# Side-chain swaps in a minibinder against a Heliomicrobium DUF3343 domain

The site on this DUF3343 domain-containing protein from Heliomicrobium poses a problem of mixed chemistry. Nonpolar side chains on its strands, helix and loops lie among acidic and basic ones, so a binder must cover greasy surface without burying charges that have no partner. The starting design is a minibinder of 63 residues folded into three helices.

Target sequence: MITFLSPQEAMAAEDRLKAETICCLVVPTPRELGEGCGLSIRIFPGDVERCRGVLGKGSIKARFYAWNGQTAHWREIFGEKPLHLLPGREKC

Starting binder sequence: SLTPEEIEKELAEGYKKFGEMFKEIRKSGFSEERILKLYLKMKKYDRLQKEDPEKAIDFMKNL

Co-folded model of the target and the binder:
């Protein structure tokens, strides 16, 4: 999950990710993460580092979160941490 | 394909269900058409995720 400070950044991020042929979907921001913009982007776990690169080149400020199925919470991720905290997604 | 009446109904439901979120998007100057397209994608994904998560994955891959 990618979160943003504004709807403009979220929609610009979608445009950039789609231009790079990265699978993404704009979704409502989870309430747990809901202090910022009401729009977020859902991505596949394997695309995290590609997304960081694309959005960084566009100077789009974004935060990245992984779902932890054991705690039922989102956890902010930094760098190249694996997304193994999303059970069921490992089968994709 | 949706009829014009079905399109108006979907738009009205979109504003009612996601109204607080879409008010913020609308203030940023995005067109009604782009807002509707966004809502319809989110609605389809949410439905597919509940019915068959593999179809939801395929939907996301083909966007």
């Amino acid at each position: 999950m990618i979160t943003f400070l504004s709807p403009q950044e979220a929609m610009a991020a979608e445009d950039r990710l789609k231009a790079e042929t990265i699978c993404c979907l704009v979704v409502p921001t989870p309430r747990e993460l809901g202090e910022g913009c009401g729009l977020s982007i859902r991505i596949f776990p394997g695309d995290v580092e590609r997304c960081r690169g694309v959005l960084g080149k566009g100077s789009i400020k974004a935060r990245f979160y992984a779902w932890n199925g054991q705690t039922a919470h989102w956890r902010e991720i930094f760098g190249e941490k694996p997304l193994h905290l999303l059970p069921g997604r490992e089968k994709c | 394909s949706l009829t014009p009446e079905e399109i108006e109904k979907e738009l009205a439901e979109g504003y009612k269900k996601f109204g607080e979120m879409f008010k913020e998007i609308r203030k940023s100057g995005f067109s009604e058409e782009r807002i509707l397209k966004l809502y319809l994608k989110m609605k389809k994904y949410d439905r597919l995720q509940k019915e068959d998560p593999e179809k939801a994955i395929d939907f996301m891959k083909n966007l």

All structures and outcomes here come from a structural model and are plausible predictions that no experiment has checked. Each mutant is made from the current lead, initially the starting design, and compared with it. Swaps are always in the binder, and target residues are labelled as such.

## E24→P and M42→D

With E24→P and M42→D, the mutant comes out far behind in the prediction and is dropped. M42, in helix 2, lies against target V26, V27 and P28, while E24, in helix 1, has no lasting contact. The mutant cannot be placed reliably. Aspartate would bring charge to a nonpolar strand and proline could disrupt the helix, so either may be responsible.

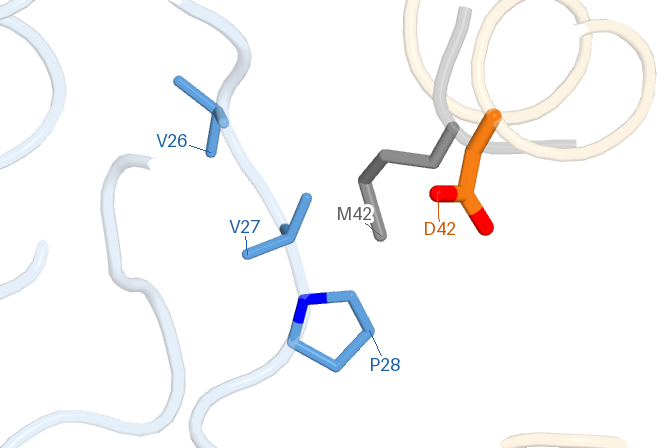
M42→D near target V26, V27 and P28, with the mutant overlaid on the earlier pose, the old side chain gray, the new one orange and target residues blue. Only one of the repeated predictions is pictured each time, with dashes for its possible hydrogen bonds; only those that persist from model to model count as bonds in the text.

## I25→V and L38→I

Swapping I25→V and L38→I leaves the modelled interaction about level, and the lead is unchanged. In helix 1, valine keeps the contact with target P7 but exchanges target L39 for M11. In helix 2, isoleucine stays on target V26 and also reaches M11. Both swaps preserve a branched hydrocarbon, which probably explains the tolerance.

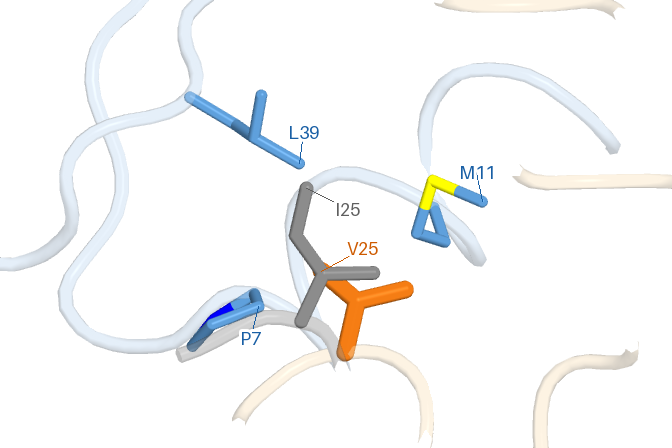
I25→V with target P7, M11 and L39.

## K41→Y and K61→T

The mutant carrying K41→Y and K61→T ranks worse and is set aside. K41, in helix 2, only grazes target E14 and L25, and K61, in helix 3, rests on target F44. No dependable pose emerges afterwards. Threonine may be too short to cover that ring, or tyrosine may fit poorly, but the two effects cannot be separated.

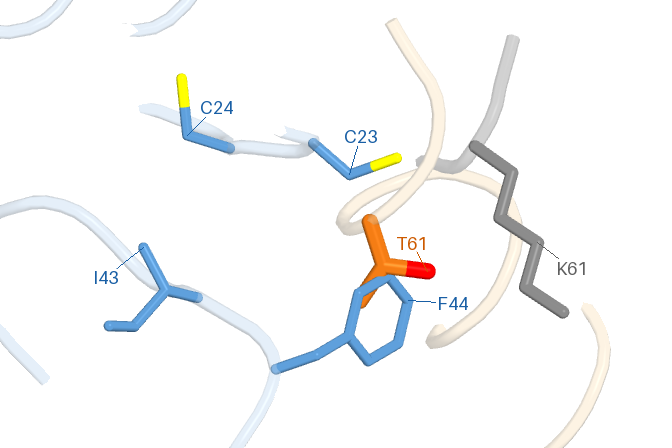
K61→T near target C23, C24, I43 and F44, with the mutant superimposed on the earlier pose.

## F30→I and M42→A

Together, F30→I and M42→A make little predicted difference and are not retained. At loop position 30, isoleucine holds target M11 but loses Q8. Alanine at 42 keeps target V27 while giving up V26 and P28, and binder S28 moves from target Q8 to P7. The contacts do not explain why this thinner packing costs so little.

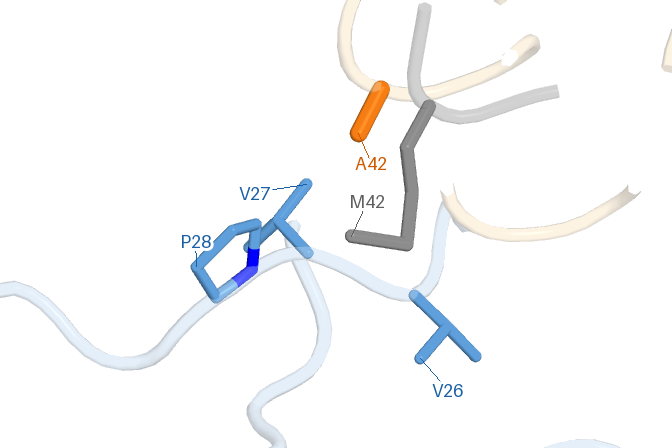
M42→A with target V26, V27 and P28.

## E24→P and R34→L

Combining E24→P with R34→L is predicted to diminish binding greatly, so the lead stands. R34, in helix 2, lies along target M11 and forms a salt bridge with target D15, which leucine cannot do. The model finds no convincing placement. Both mutants containing P24 fare this way, which casts suspicion on a mid-helix proline and leaves the value of the salt bridge unresolved.

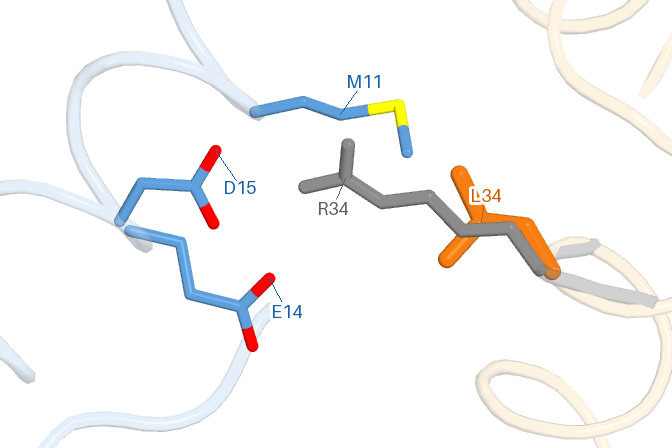
R34→L near target M11, E14 and D15, with the mutant overlaid on the earlier pose.

## E24→N and Q49→E

With E24→N and Q49→E, the modelled interaction gets stronger, and this mutant becomes the current lead. Neither original residue has a steady contact. N24 now brushes target P7, while E49, in helix 2, forms a salt bridge with target R42. That charge pair is the more obvious explanation, although neither swap is tested alone.

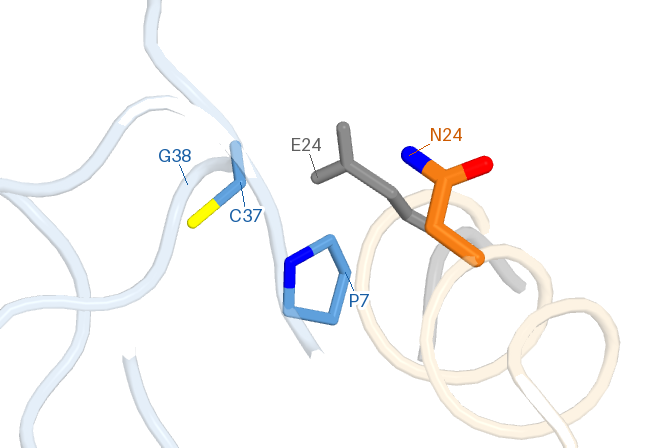
E24→N with target P7, C37 and G38.

## M21→E and Y45→F

The pair M21→E and Y45→F comes out behind in the prediction and is discarded. M21, in helix 1, covers target G38 and L39, whereas glutamate scarcely reaches G38. In helix 2, phenylalanine still lies against target L25 and R42 but lacks the tyrosine's hydrogen bond to R42. Lost nonpolar cover and the missing hydroxyl could each contribute.

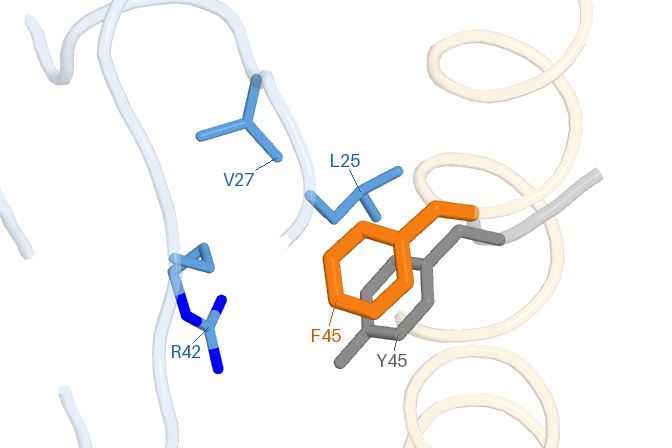
Y45→F with target L25, V27 and R42.

## S28→A

On its own, S28→A ranks about the same, and serine stays. In the current lead, this helix 1 residue touches target Q8 and hydrogen-bonds to it. Alanine keeps the touch without the bond, suggesting that the bond adds little here, perhaps because water can satisfy the glutamine equally well.

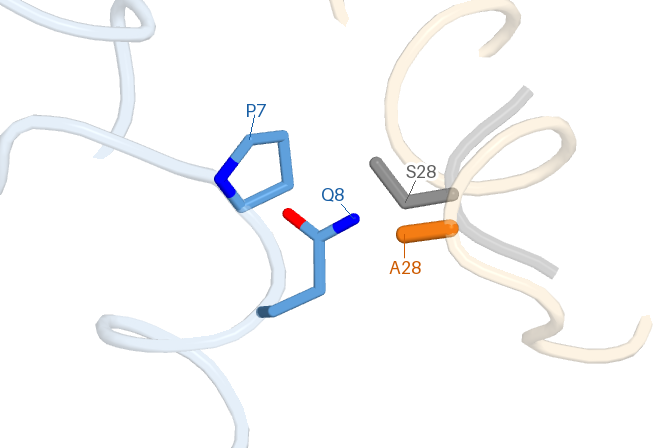
S28→A with target P7 and Q8.

## F30→T

The modelled interaction gets weaker with F30→T, which is not carried forward. The phenylalanine rests on target Q8 and M11, while threonine makes only glancing contact with M11. Binder S28 also loses its hydrogen bond to target Q8. A small polar residue probably covers this stretch of target helix too sparsely.

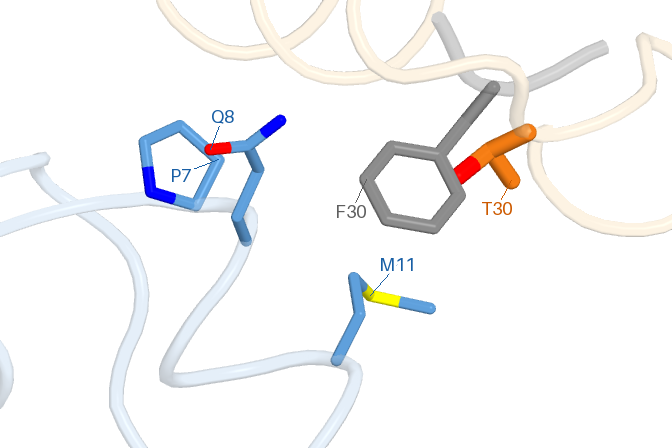
F30→T with target P7, Q8 and M11.

## F30→L and I57→M

The mutant with F30→L and I57→M ranks far worse and is rejected. In the lead, F30 meets target Q8 and M11, and I57, in helix 3, meets target F44. The mutant has no trustworthy pose. Both replacements remain hydrophobic, and isoleucine is tolerated at 30 in an earlier pair, so the former contacts do not account for so large a drop.

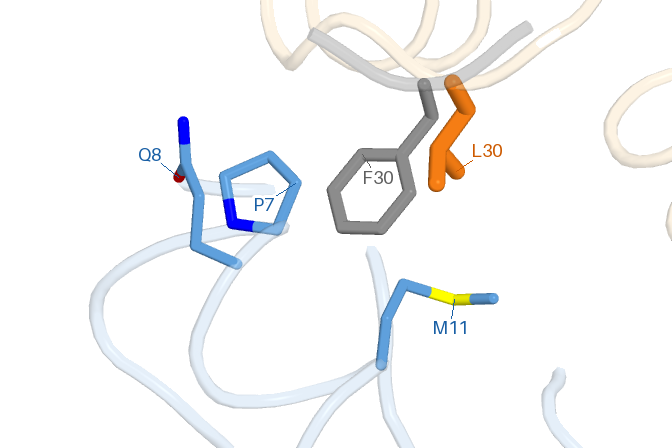
F30→L with target P7, Q8 and M11.

## F18→G and F30→M

Introducing F18→G and F30→M is predicted to diminish binding, and the lead is kept. Glycine removes the helix 1 ring that lies on target P28, although binder M21 now reaches that proline. M30 retains target M11 but not Q8, and binder S28 loses its hydrogen bond to Q8. Either lost ring could matter, as could glycine's tendency to loosen a helix.

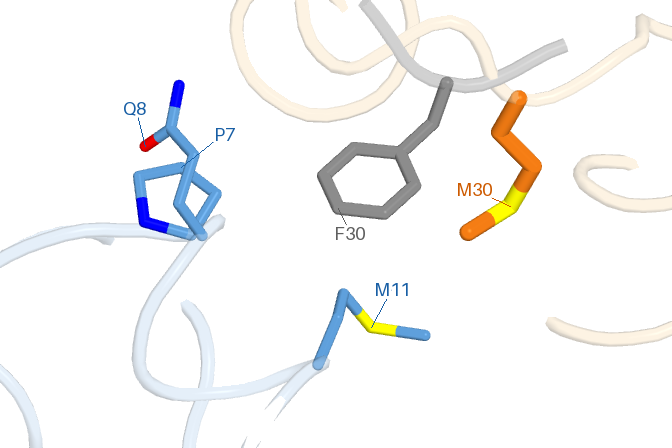
F30→M with target P7, Q8 and M11.

## L38→R and K61→A

With L38→R and K61→A, the design falls far behind in the prediction, and neither swap is kept. L38 sits on target V26, and K61 lies against target C23 and F44. The model cannot settle on a pose for the mutant. Arginine may force charge into nonpolar packing, while alanine would leave less cover over F44; their shares are unknown.

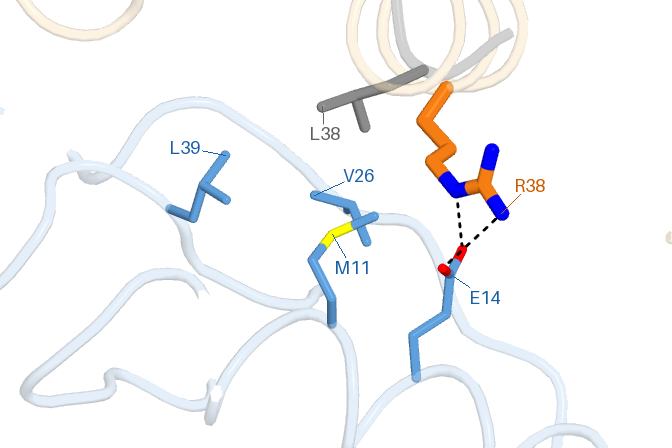
L38→R with target M11, E14, V26 and L39.

## I57→E

The single swap I57→E is predicted to boost binding greatly, giving a new lead. Glutamate touches target F44 just as isoleucine does and gains no salt bridge to the target. Changes appear instead in helix 1, where M21 and I25 pick up target P7, and I25 trades target L39 for M11. The local contact does not explain the gain. One possibility is that a polar residue suits this edge position and lets the binder seat differently.

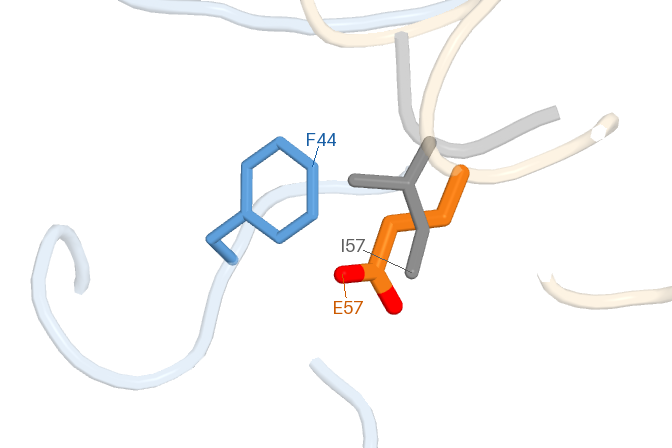
I57→E with target F44.

## K61→R and L63→Q

The mutant with K61→R and L63→Q ranks better and takes over as lead. Arginine stays on target F44, where its flat guanidinium group may suit the ring. At the C terminus, L63 lies on target L25, whereas Q63 makes a backbone hydrogen bond to target K18. Binder F59 replaces M60 against target L25, and binder K41 comes near the like-charged target K18. The benefit belongs to the pair and may reflect a repacked end of helix 3.

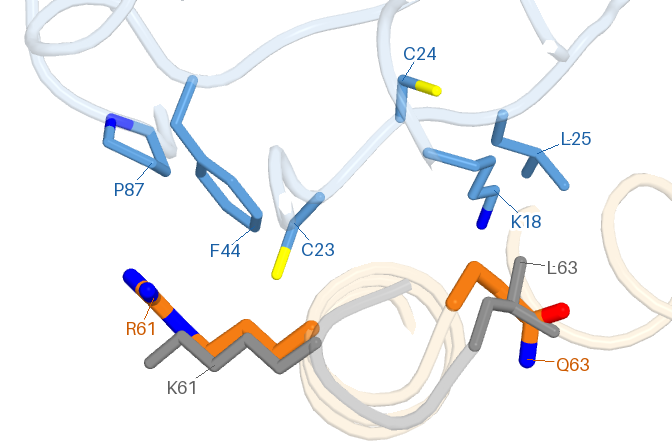
L63→Q and K61→R with target K18, C23, C24, L25, F44 and P87.

## F18→A

F18→A makes the modelled interaction much weaker and is not adopted. The ring covers target P28 and C37, while alanine has no persistent contact, and the pose shifts. Binder M21 loses target P7 and L39, I25 moves from target M11 to L39, and M60 gains target C23 and C24. This isolated swap suggests that a large side chain at 18 holds the binder in register, consistent with the earlier glycine mutant.

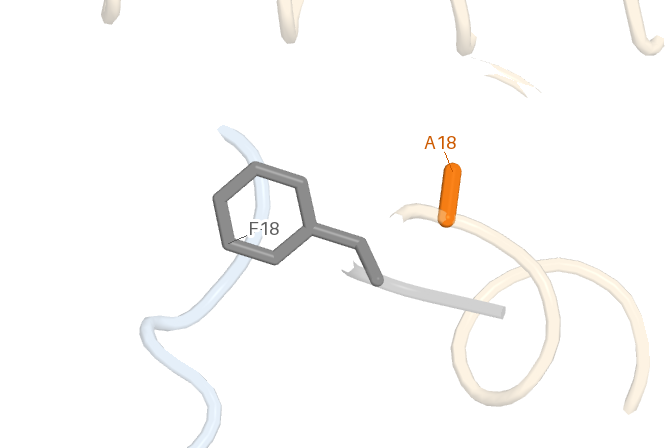
F18→A, with the previous binder laid onto the new pose and no target residue near enough to be drawn.

## S28→A and M42→A

In combination, S28→A and M42→A rank far worse, leaving the lead in place. A28 touches target P7 instead of bonding to Q8. M42 spans target V27, P28 and L39, but alanine keeps only V27. Nearby packing rearranges, with binder I25 and R34 both leaving target M11. Each swap appears earlier in a mutant that ranks level, so the cost probably depends on their pairing or on how this lead sits.

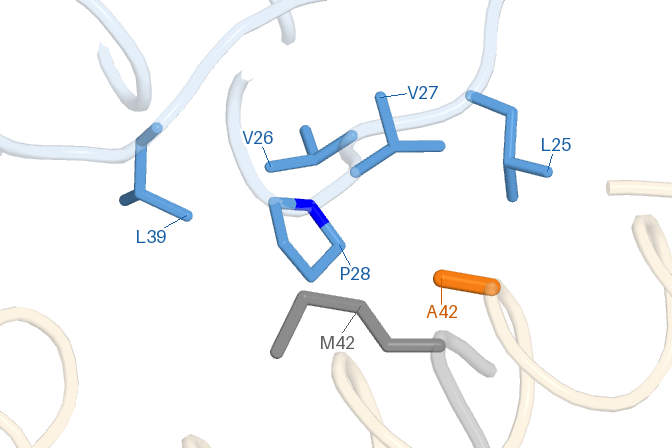
M42→A with target L25, V26, V27, P28 and L39.

## F59→K

F59→K is predicted to diminish binding sharply, and phenylalanine is retained. This helix 3 ring lies against target L25, and with lysine no credible pose is found. A charged group is a poor partner for leucine, and losing the ring may also disturb packing among the binder's own helices.

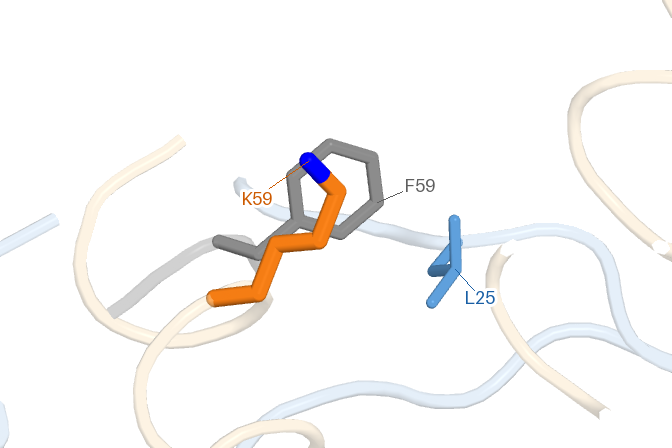
F59→K with target L25.

## M21→A and R61→W

The mutant bearing M21→A and R61→W comes out behind in the prediction and is dropped. M21 reaches target P7, C37, G38 and L39, of which alanine keeps only P7. Tryptophan stays on target F44, but binder E57 leaves that ring and E49 loses its salt bridge to target R42. Binder K41, M60 and Q63 gain contact with target L25, apparently without making up the loss. Neither swap can be blamed alone.

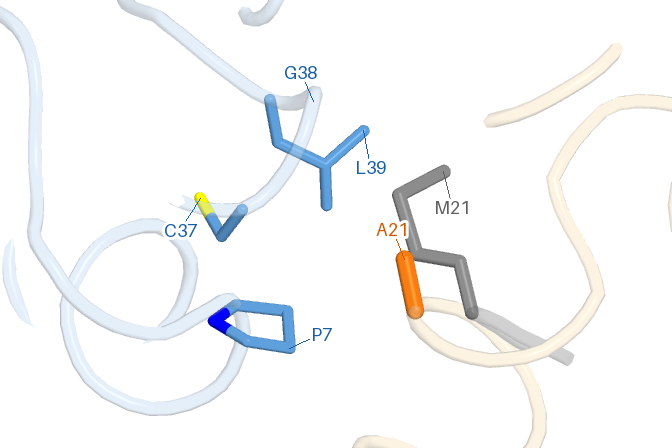
M21→A with target P7, C37, G38 and L39.

## F18→Y

With F18→Y, predicted binding is essentially unchanged, and the lead keeps phenylalanine. Tyrosine touches target P28 and C37 only lightly, while binder K41 gains target L25. Set beside the alanine and glycine mutants, this suggests that aromatic bulk is useful here and the hydroxyl adds nothing evident.

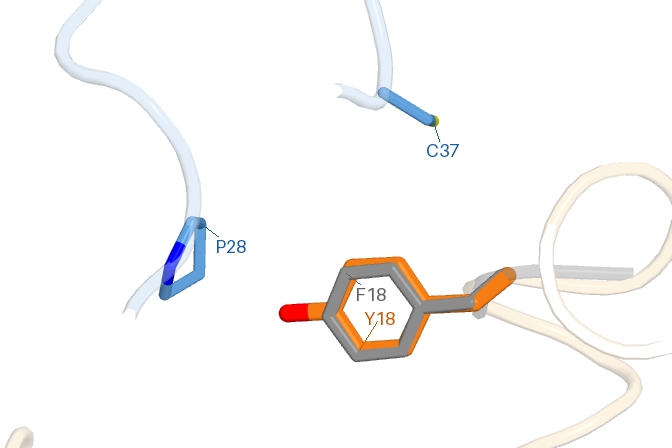
F18→Y with target P28 and C37.

## The final design

The best design overall carries E24→N, Q49→E, I57→E, K61→R and L63→Q. It ranks far better than the start, and the model is confident in its interface.

Final binder sequence: SLTPEEIEKELAEGYKKFGEMFKNIRKSGFSEERILKLYLKMKKYDRLEKEDPEKAEDFMRNQ

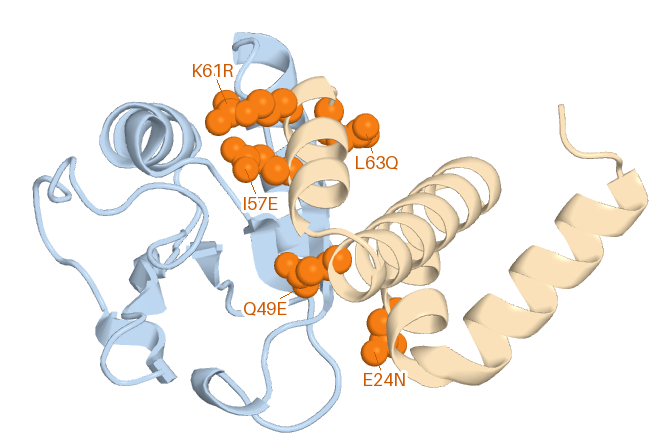
The final complex, with the target pale blue, the binder pale orange and side chains that differ from the start shown as orange spheres.

## What this target wants from a binder

The predictions favor a broad nonpolar face. The clearest support, from single swaps, is for an aromatic at binder position 18 over target P28 and C37, phenylalanine at 59 against target L25, and a sizeable hydrophobe at 30 on target M11, with no alternative improving on phenylalanine. Paired swaps suggest keeping methionine at 21 near the target's C37–L39 loop and at 42 over target V27 and P28, with branched hydrocarbons at 25 and 38.

Around that face, the model favors polar residues. Glutamate at 57, beside target F44, is the only single swap to give a gain. E49 pairs with target R42, R61 lies on target F44, and the backbone of Q63 bonds to target K18, though these arrive in paired swaps. Y45 on target R42 and R34 opposite target E14 and D15 are chemically well matched, but their separate contributions are untested.

The predictions disfavor small residues at 18, threonine at 30 and lysine at 59. Less certainly, they argue against proline within helix 1 and charges at 21, 38 or 42. They also caution that swaps tolerated in one design may be costly when combined in another.